Researcher: A loop tryptophan stands out in this site on the R3H domain-containing protein from the Microgenomates group, beside a largely hydrophobic helical face.

The target is: MSEEQLKKIKEIIEGLISDLGLSAEATVQQEEEQINIQIESPEAAALIGFHGENLQAIQLVLSFMIHKVLGKWTRVNVNVGDYRQKREEQLTTLALSLATKAKLSNETQIIPNLSASERRIVHLALTNHPDVISESEGEGRERTLTIKPKVKP

The starting minibinder, with three helices, is: SVSDGLVALVILLFFEVLRRNGIEVPSGKFTPEIREIVREMLDVQQNMDPKDPEFSEKMDRLLERLLEAARAQ

Structure prediction before any mutation:
């Protein structure tokens, strides 16, 4: 990606946020086949929204605008402040808590409504856990992550 | 699952982009067709591997359908 394209993408991001009546500064970094966008804003909560819904919408719309600039679909990852880091920490803590509950109760635990990337975070948190196994079950919008006690040999 | 609120926000932002490019779109009206297209886009983005060659094909088709549906209003 050229320096001219990077500048144009930064302008697109800041323009979209400005059209929402908000202020922000965007940093754009290209990695392999994805674009990481870091946004700093005094209005971070408004950009993130309830359960991150505003951020998801902004991310999808930006992917369309960047597709027009680059002529190809590229993964676009948007973070505001430290939101993504805090979300990952929350999911890791939740996974370990539910692993303990699954072991002690000998019952399957369920985390609904996770994206594929969030399910990956939970799977990674439990990869080497001695007592549980995590699985993604179901299809489409009904897909859930389960945390099951291991079957002992 | 994808909430109705998220779908509506994507549509509002997308229509604003269209207006900035000189395409007149109706304000505040979102057909069931447009809503379903956006819901499917969010599902693809959240659940498909972007390295899957079908990812780009699906996104291209969905974008084409969305633009056509928006202009038909």
């Amino acid at each position: 990606m050229s320096e001219e394209q990077l500048k144009k993408i930064k302008e697109i991001i800041e323009g979209l946020i400005s059209d929402l009546g908000l202020s922000a500064e965007a940093t754009v970094q290209q990695e392999e086949e994805q674009i990481n966008i870091q946004i700093e804003s005094p209005e971070a909560a408004a950009l993130i929204g309830f359960h991150g819904e505003n951020l998801q919408a902004i991310q999808l719309v930006l992917s369309f605008m960047i597709h027009k600039v680059l002529g190809k679909w590229t993964r676009v990852n948007v973070n505001v402040g430290d939101y993504r880091q805090k979300r990952e920490e929350q999911l890791t803590t939740l996974a370990l808590s539910l692993a303990t509950k699954a072991k002690l109760s000998n019952e399957t635990q369920i985390i609904p409504n996770l994206s594929a990337s969030e399910r990956r975070i939970v799977h990674l948190a439990l990869t080497n856990h001695p007592d549980v196994i995590s699985e993604s079950e179901g299809e489409g919008r009904e897909r859930t992550l389960t945390i099951k006690p291991k079957v002992k040999p | 699952s994808v909430s109705d609120g998220l779908v509506a926000l994507v549509i509002l932002l997308f229509f604003e982009v269209l207006r900035r490019n000189g395409i007149e779109v109706p304000s505040g009206k979102f057909t069931p067709e447009i809503r379903e297209i956006v819901r499917e886009m969010l599902d693809v983005q959240q659940n498909m591997d972007p390295k899957d060659p079908e990812f780009s094909e699906k996104m291209d088709r969905l974008l084409e359908r969305l633009l056509e549906a928006a202009r038909a209003q």

Modeller: Every structure and outcome here comes from prediction, with no experiment behind it. Binder helix 1 lies along the target from Glu53 to Met65, helix 2 crosses target Leu60, and helix 3 meets that tryptophan, Trp73.

Researcher: Binder Phe14 rests against target Phe64. Is complex formation favoured or disfavoured by Phe14→Tyr?

Modeller: Favoured, in the prediction, so this variant becomes the reference, the best design so far and the base for further mutations. Tyr14 keeps Phe64 and also reaches target Val61. A large ring with a polar tip seems to suit this patch.

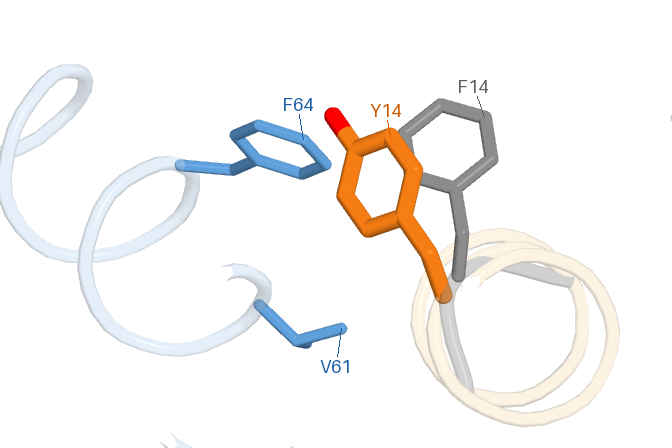
Phe14→Tyr, with the old side chain gray, the new one orange, and target Val61 and Phe64 blue. Each close-up shows one of several predicted models, with close polar atoms joined by dashes; the discussion ignores those that don't recur across predictions.

Researcher: Binder Val10 touches target Ala57 and Leu60, and binder Phe55 touches Trp73. Does Val10→Ala + Phe55→Tyr bind less or more avidly than the reference?

Modeller: Far less avidly, as modelled, so neither is kept. Ala10 loses Leu60, while Tyr55 stays on Trp73. The contacts don't explain so large a drop or single out either mutation.

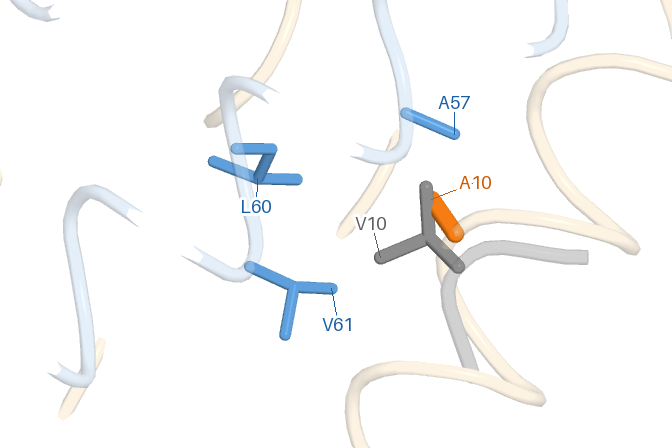
Val10→Ala, with target Ala57, Leu60 and Val61.

Researcher: Binder Leu6 lies against target Glu53, Gln56 and Ala57, a turn from Val10. Is the binder worse after Leu6→Ala + Val10→Ala?

Modeller: No, it is predicted to bind better, and both join the reference. Ala6 keeps Glu53 and Gln56, and Ala10 keeps Ala57. Trimming both side chains together may let the helix settle more comfortably, but neither earns the credit alone.

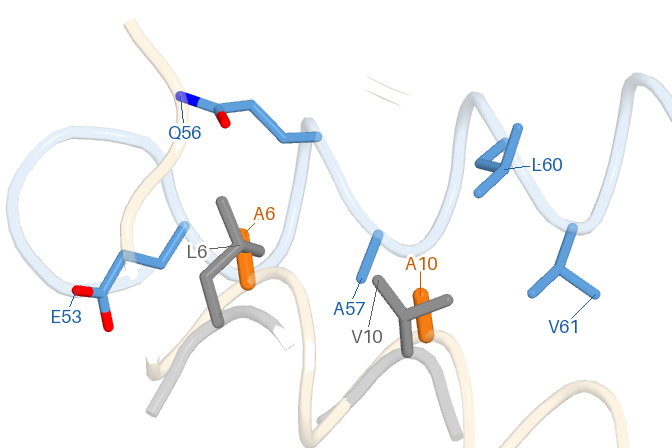
Leu6→Ala + Val10→Ala, with target Glu53, Gln56, Ala57 and Leu60.

Researcher: Binder Val17 contacts target Met65. How does Val17→Gln fare?

Modeller: About equally in the prediction, so valine stays. Gln17 still meets Met65, suggesting that this spot tolerates a polar group.

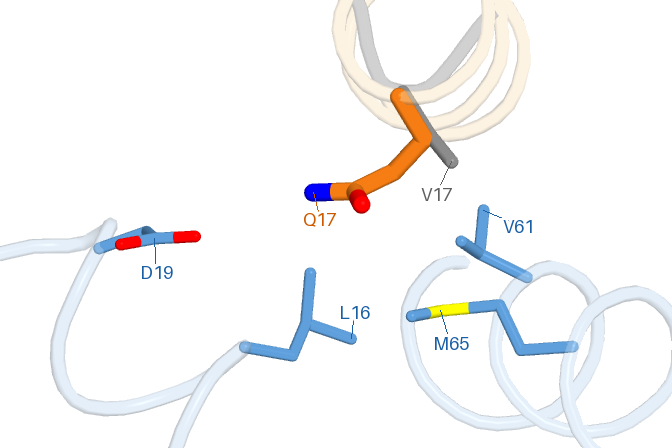
Val17→Gln, with target Leu16, Asp19, Val61 and Met65.

Researcher: Binder Leu13 nestles against target Leu20 and Val61. What happens to binding with Leu13→Phe?

Modeller: Predicted binding gets much weaker, and leucine stays. Phe13 finds no lasting contact with the target, probably because its rigid ring fits poorly among those aliphatic side chains.

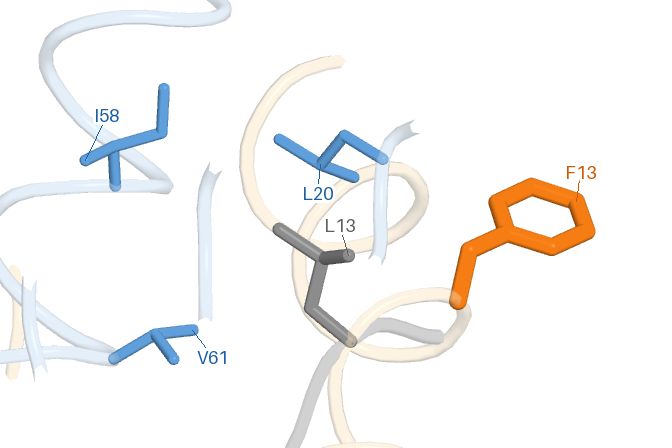
Leu13→Phe, with target Leu20, Ile58 and Val61.

Researcher: In the reference, binder Tyr14 leans on target Phe64. Does Tyr14→His favour or disfavour the complex?

Modeller: It strongly disfavours it, as computed, so tyrosine stays. His14 touches both Val61 and Phe64 of the target, so reaching them is not enough. Its smaller, more polar ring may cover them poorly.

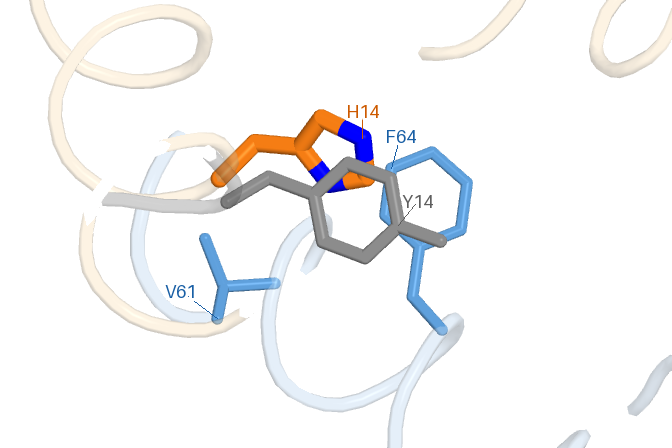
Tyr14→His, with target Val61 and Phe64.

Researcher: On binder helix 2, Leu42 meets target Gln56 and Leu60. Does Leu42→Val bind less or more avidly?

Modeller: Much less avidly, by prediction, and it is dropped. Val42 keeps Leu60 but loses Gln56. Valine's shorter reach and lower helix propensity could both contribute.

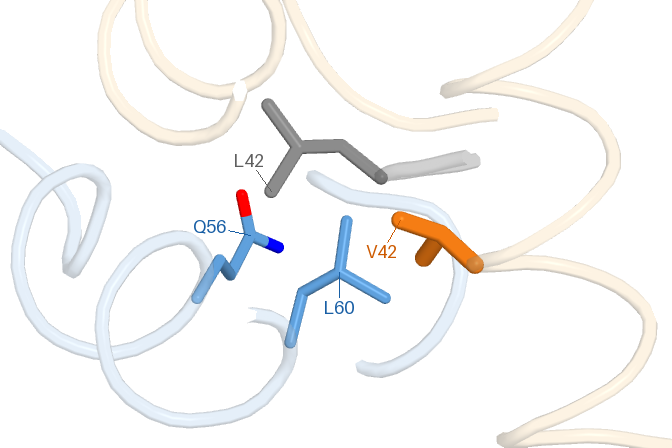
Leu42→Val, with target Gln56 and Leu60.

Researcher: Back at binder Leu13, against target Leu20 and Val61, is the binder worse after Leu13→Met?

Modeller: Yes, its modelled binding is far worse, so leucine remains. Met13 keeps both partners and adds target Ala57 and Ile58, so the contacts don't explain the loss. Holding a flexible chain still may be costly.

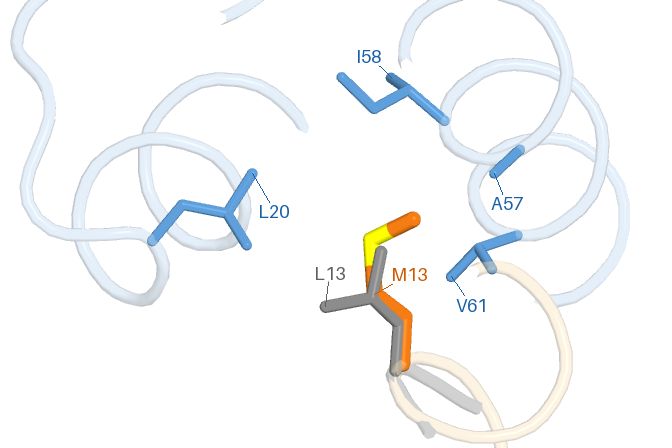
Leu13→Met, with target Leu20, Ala57, Ile58 and Val61.

Researcher: Binder Arg39 sits against the like-charged target Arg141, and binder Met59 against Trp73. How does Arg39→Trp + Met59→Trp fare?

Modeller: Far worse in the prediction, and neither is kept. Trp39 still meets Arg141, and Trp59 spans target Leu60, Phe64 and Trp73. Either bulky ring might crowd the interface, though the contacts show no clear cause.

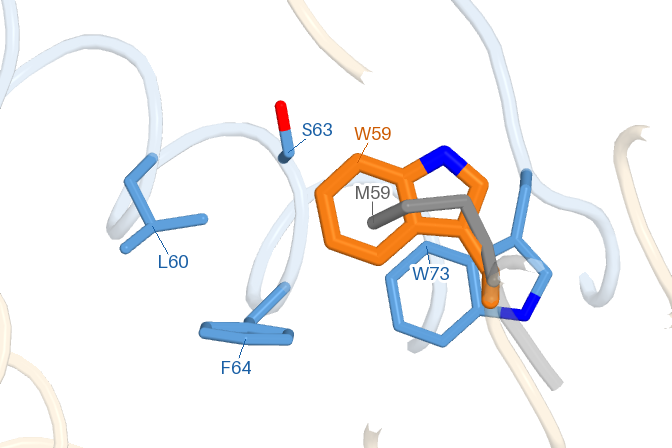
Met59→Trp, with target Leu60, Ser63, Phe64 and Trp73.

Researcher: Binder Ser1 hydrogen-bonds with target Gln56 and Asn113, and binder Arg39 still faces Arg141. What happens with Ser1→His + Arg39→Glu?

Modeller: Computed binding weakens sharply, so the reference stands. Glu39 forms a salt bridge to target Arg141, but binder Glu36 loses its own. His1 touches Asn113 and Arg141 without serine's hydrogen bonds. The pair may merely trade salt bridges while giving up those bonds.

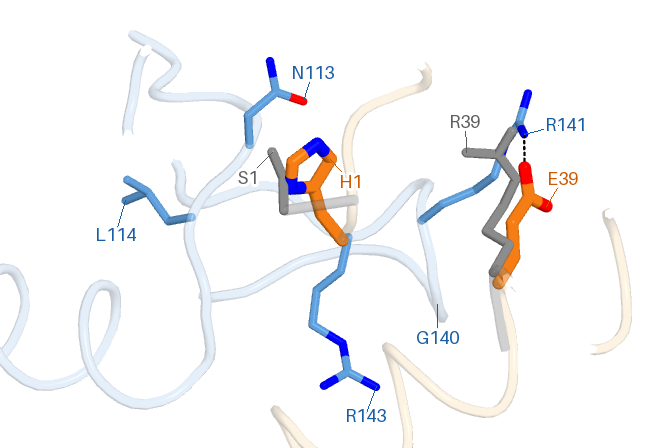
Ser1→His + Arg39→Glu, with target Asn113, Leu114 and Arg141.

Researcher: Binder Leu9 touches target Asn54 and Ala57, and binder Leu63 touches Trp73. Is the complex favoured or disfavoured by Leu9→Asn + Leu63→His?

Modeller: Favoured, as modelled, and both enter the reference. Asn9 hydrogen-bonds to Asn54, His63 meets target Phe64 as well as Trp73, and binder Leu13 regains target Leu16 and Ile58. A polar partner for an amide and a ring among aromatics are both plausible gains, but their effects can't be separated.

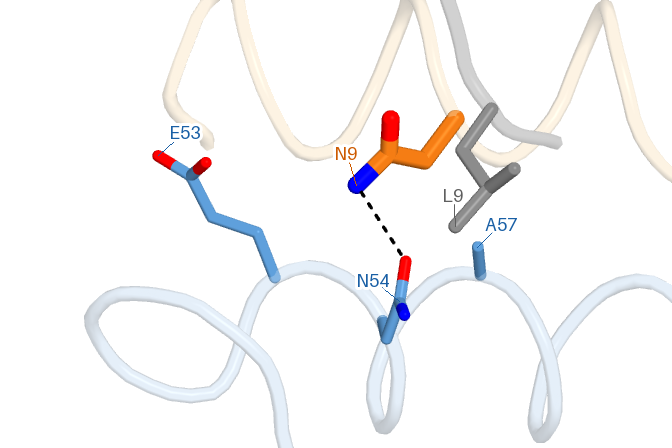
Leu9→Asn, with target Glu53, Asn54 and Ala57.

Researcher: Binder Leu13 now contacts target Leu16, Leu20, Ile58 and Val61, while binder Met59 rests on Trp73. Does Leu13→Ile + Met59→Phe bind less or more avidly?

Modeller: About equally avidly, by prediction, so neither is adopted. Ile13 keeps only Leu20 and Val61, while Phe59 adds target Leu60. Both may be tolerated, or a loss may offset a gain.

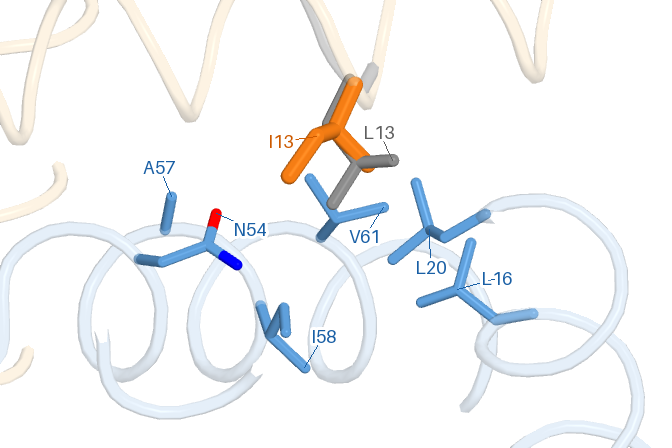
Leu13→Ile, with target Leu16, Leu20, Ile58 and Val61.

Researcher: Binder Ser1 lies against target Asn113 and Leu114, and binder Glu40 only grazes Arg141. Is the binder worse after Ser1→His + Glu40→Tyr?

Modeller: No, expected binding is about the same, and the reference is unchanged. His1 keeps Asn113, and Tyr40 has no consistent partner on the target. Both positions look peripheral here.

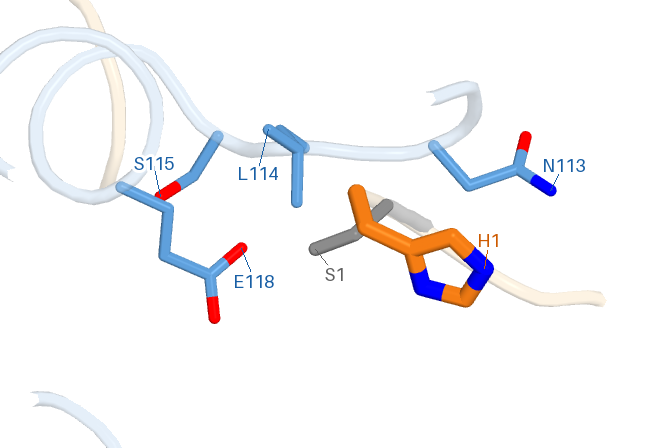
Ser1→His, with target Asn113, Leu114, Ser115 and Glu118.

Researcher: Binder Ala6 meets target Glu53 and Gln56, and binder Asn47 hydrogen-bonds to the backbone of target Ala116. How does Ala6→His + Asn47→Gln fare?

Modeller: Worse, as computed, so both are dropped. His6 hardly reaches Glu53, Gln47 bonds to target Arg119 instead, and the binder shifts, taking its Ala10 off target Ala57. Bulk at position 6 may displace helix 1, though the longer Gln47 could also contribute.

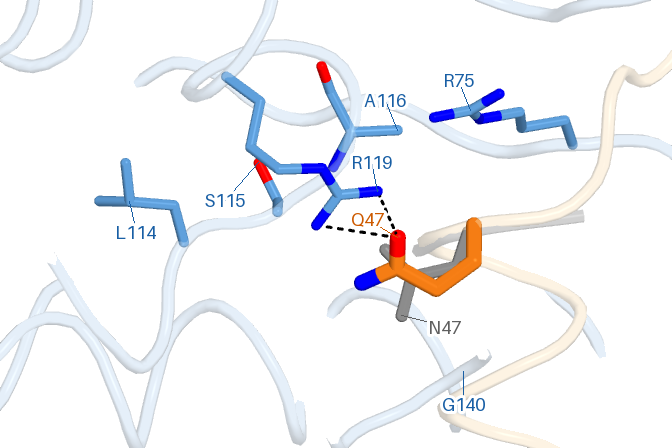
Asn47→Gln, with target Arg75, Ser115, Ala116 and Arg119.

Researcher: Binder Arg20 forms a salt bridge with target Asp19, and binder Ser56 just brushes Trp73. What happens with Arg20→Tyr + Ser56→Ile?

Modeller: Predicted binding gets much weaker, and neither is kept. Ile56 settles against Trp73, but Tyr20 loses hold of the target. The missing salt bridge is the likeliest cause, although this pair doesn't isolate it.

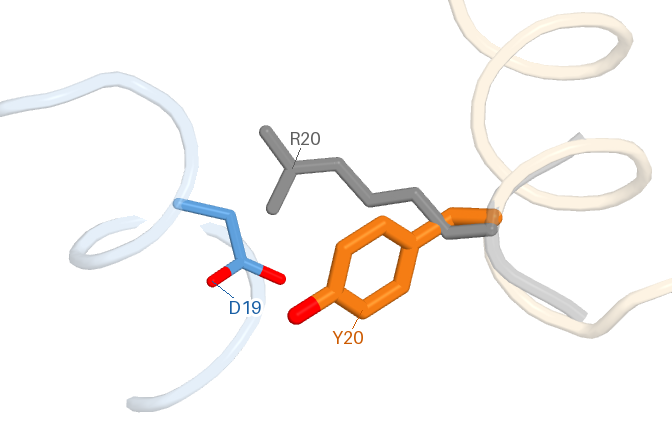
Arg20→Tyr, with target Asp19.

Researcher: Binder Gly5 scarcely contacts target Glu53. Is complex formation favoured or disfavoured by Gly5→Gln?

Modeller: Neither; modelled formation is essentially unaffected, so glycine stays. Gln5 lies against Glu53, but that contact, perhaps exposed to water, seems to add little.

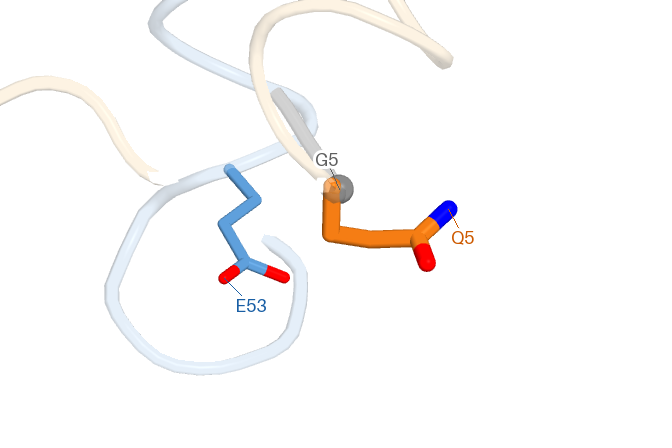
Gly5→Gln, with target Glu53.

Researcher: Binder Arg20 pairs with target Asp19, and binder Phe55 covers target Trp73, Thr74 and Arg75. Does Arg20→Lys + Phe55→Tyr bind less or more avidly?

Modeller: About equally avidly in the prediction, so the reference stands. Lys20 preserves the salt bridge, suggesting that positive charge is what matters there. Tyr55 keeps Trp73 and Arg75. Both Phe55→Tyr and Val10→Ala are thus tolerated in other combinations, so their earlier joint loss probably depends on context.

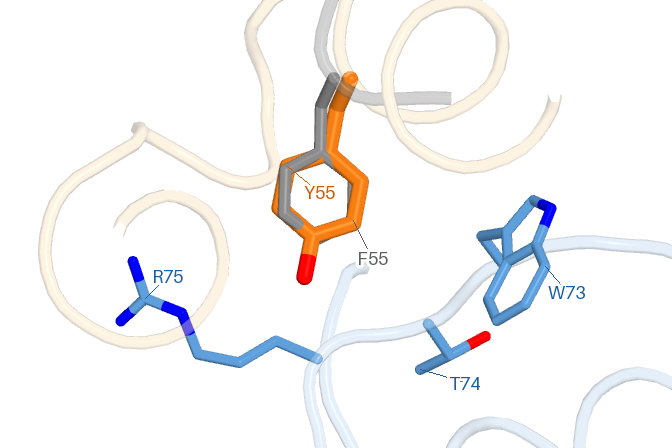
Phe55→Tyr, with target Trp73, Thr74 and Arg75.

Researcher: Binder Asn9 and Gln46 hydrogen-bond to target Asn54 and Gln56, respectively. Is the binder worse after Asn9→Ser + Gln46→Met?

Modeller: No, it is predicted to bind about the same, and neither is adopted. Ser9 retains the bond to Asn54, while Met46 rests against Gln56 without one. Packing may substitute for that hydrogen bond.

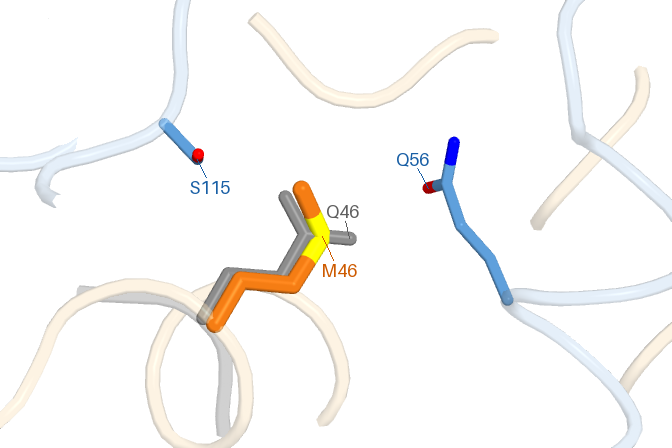
Gln46→Met, with target Gln56 and Ser115.

Researcher: Which design is best overall?

Modeller: The one carrying Leu6→Ala + Leu9→Asn + Val10→Ala + Phe14→Tyr + Leu63→His. Its predicted binding is far better than the starting design's, and its interface is modelled with confidence.

Its sequence is: SVSDGAVANAILLYFEVLRRNGIEVPSGKFTPEIREIVREMLDVQQNMDPKDPEFSEKMDRLHERLLEAARAQ

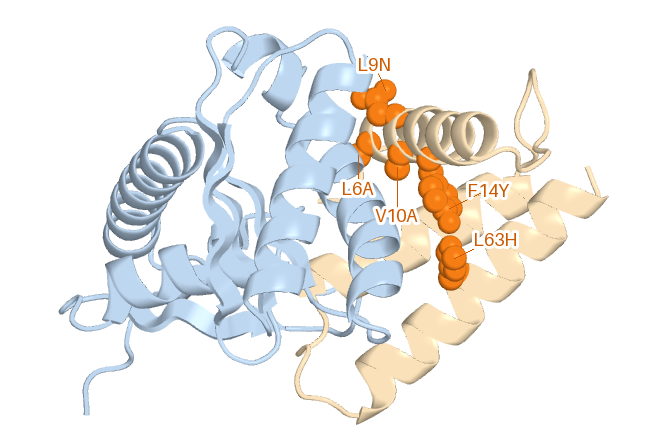
The final complex, with the target pale blue, the binder pale orange, and side chains that differ from the start as orange spheres.

Researcher: What does this target want from a binder?

Modeller: The predictions favour a hydrophobic centre of the proper shape: binder Leu13 among target Leu16, Leu20, Ile58 and Val61, binder Tyr14 over target Val61 and Phe64, and binder Leu42 across target Gln56 and Leu60. Alongside, they favour alanines together at binder positions 6 and 10, and a small hydrogen-bonding residue at 9, facing target Asn54, combined with His63 beside target Phe64 and Trp73.

Binder Phe55, Met59 and Asp60 also surround that tryptophan, while binder Gln45 bonds to the nearby target backbone. A positive residue at binder position 20 appears to suit target Asp19.

The predictions argue against phenylalanine or methionine at binder position 13, histidine at 14 and valine at 42. Less certainly, since the evidence comes from pairs, they discourage bulk at 6, tryptophans at 39 and 59, and losing the charge at 20. Fit seems to matter more than added contact.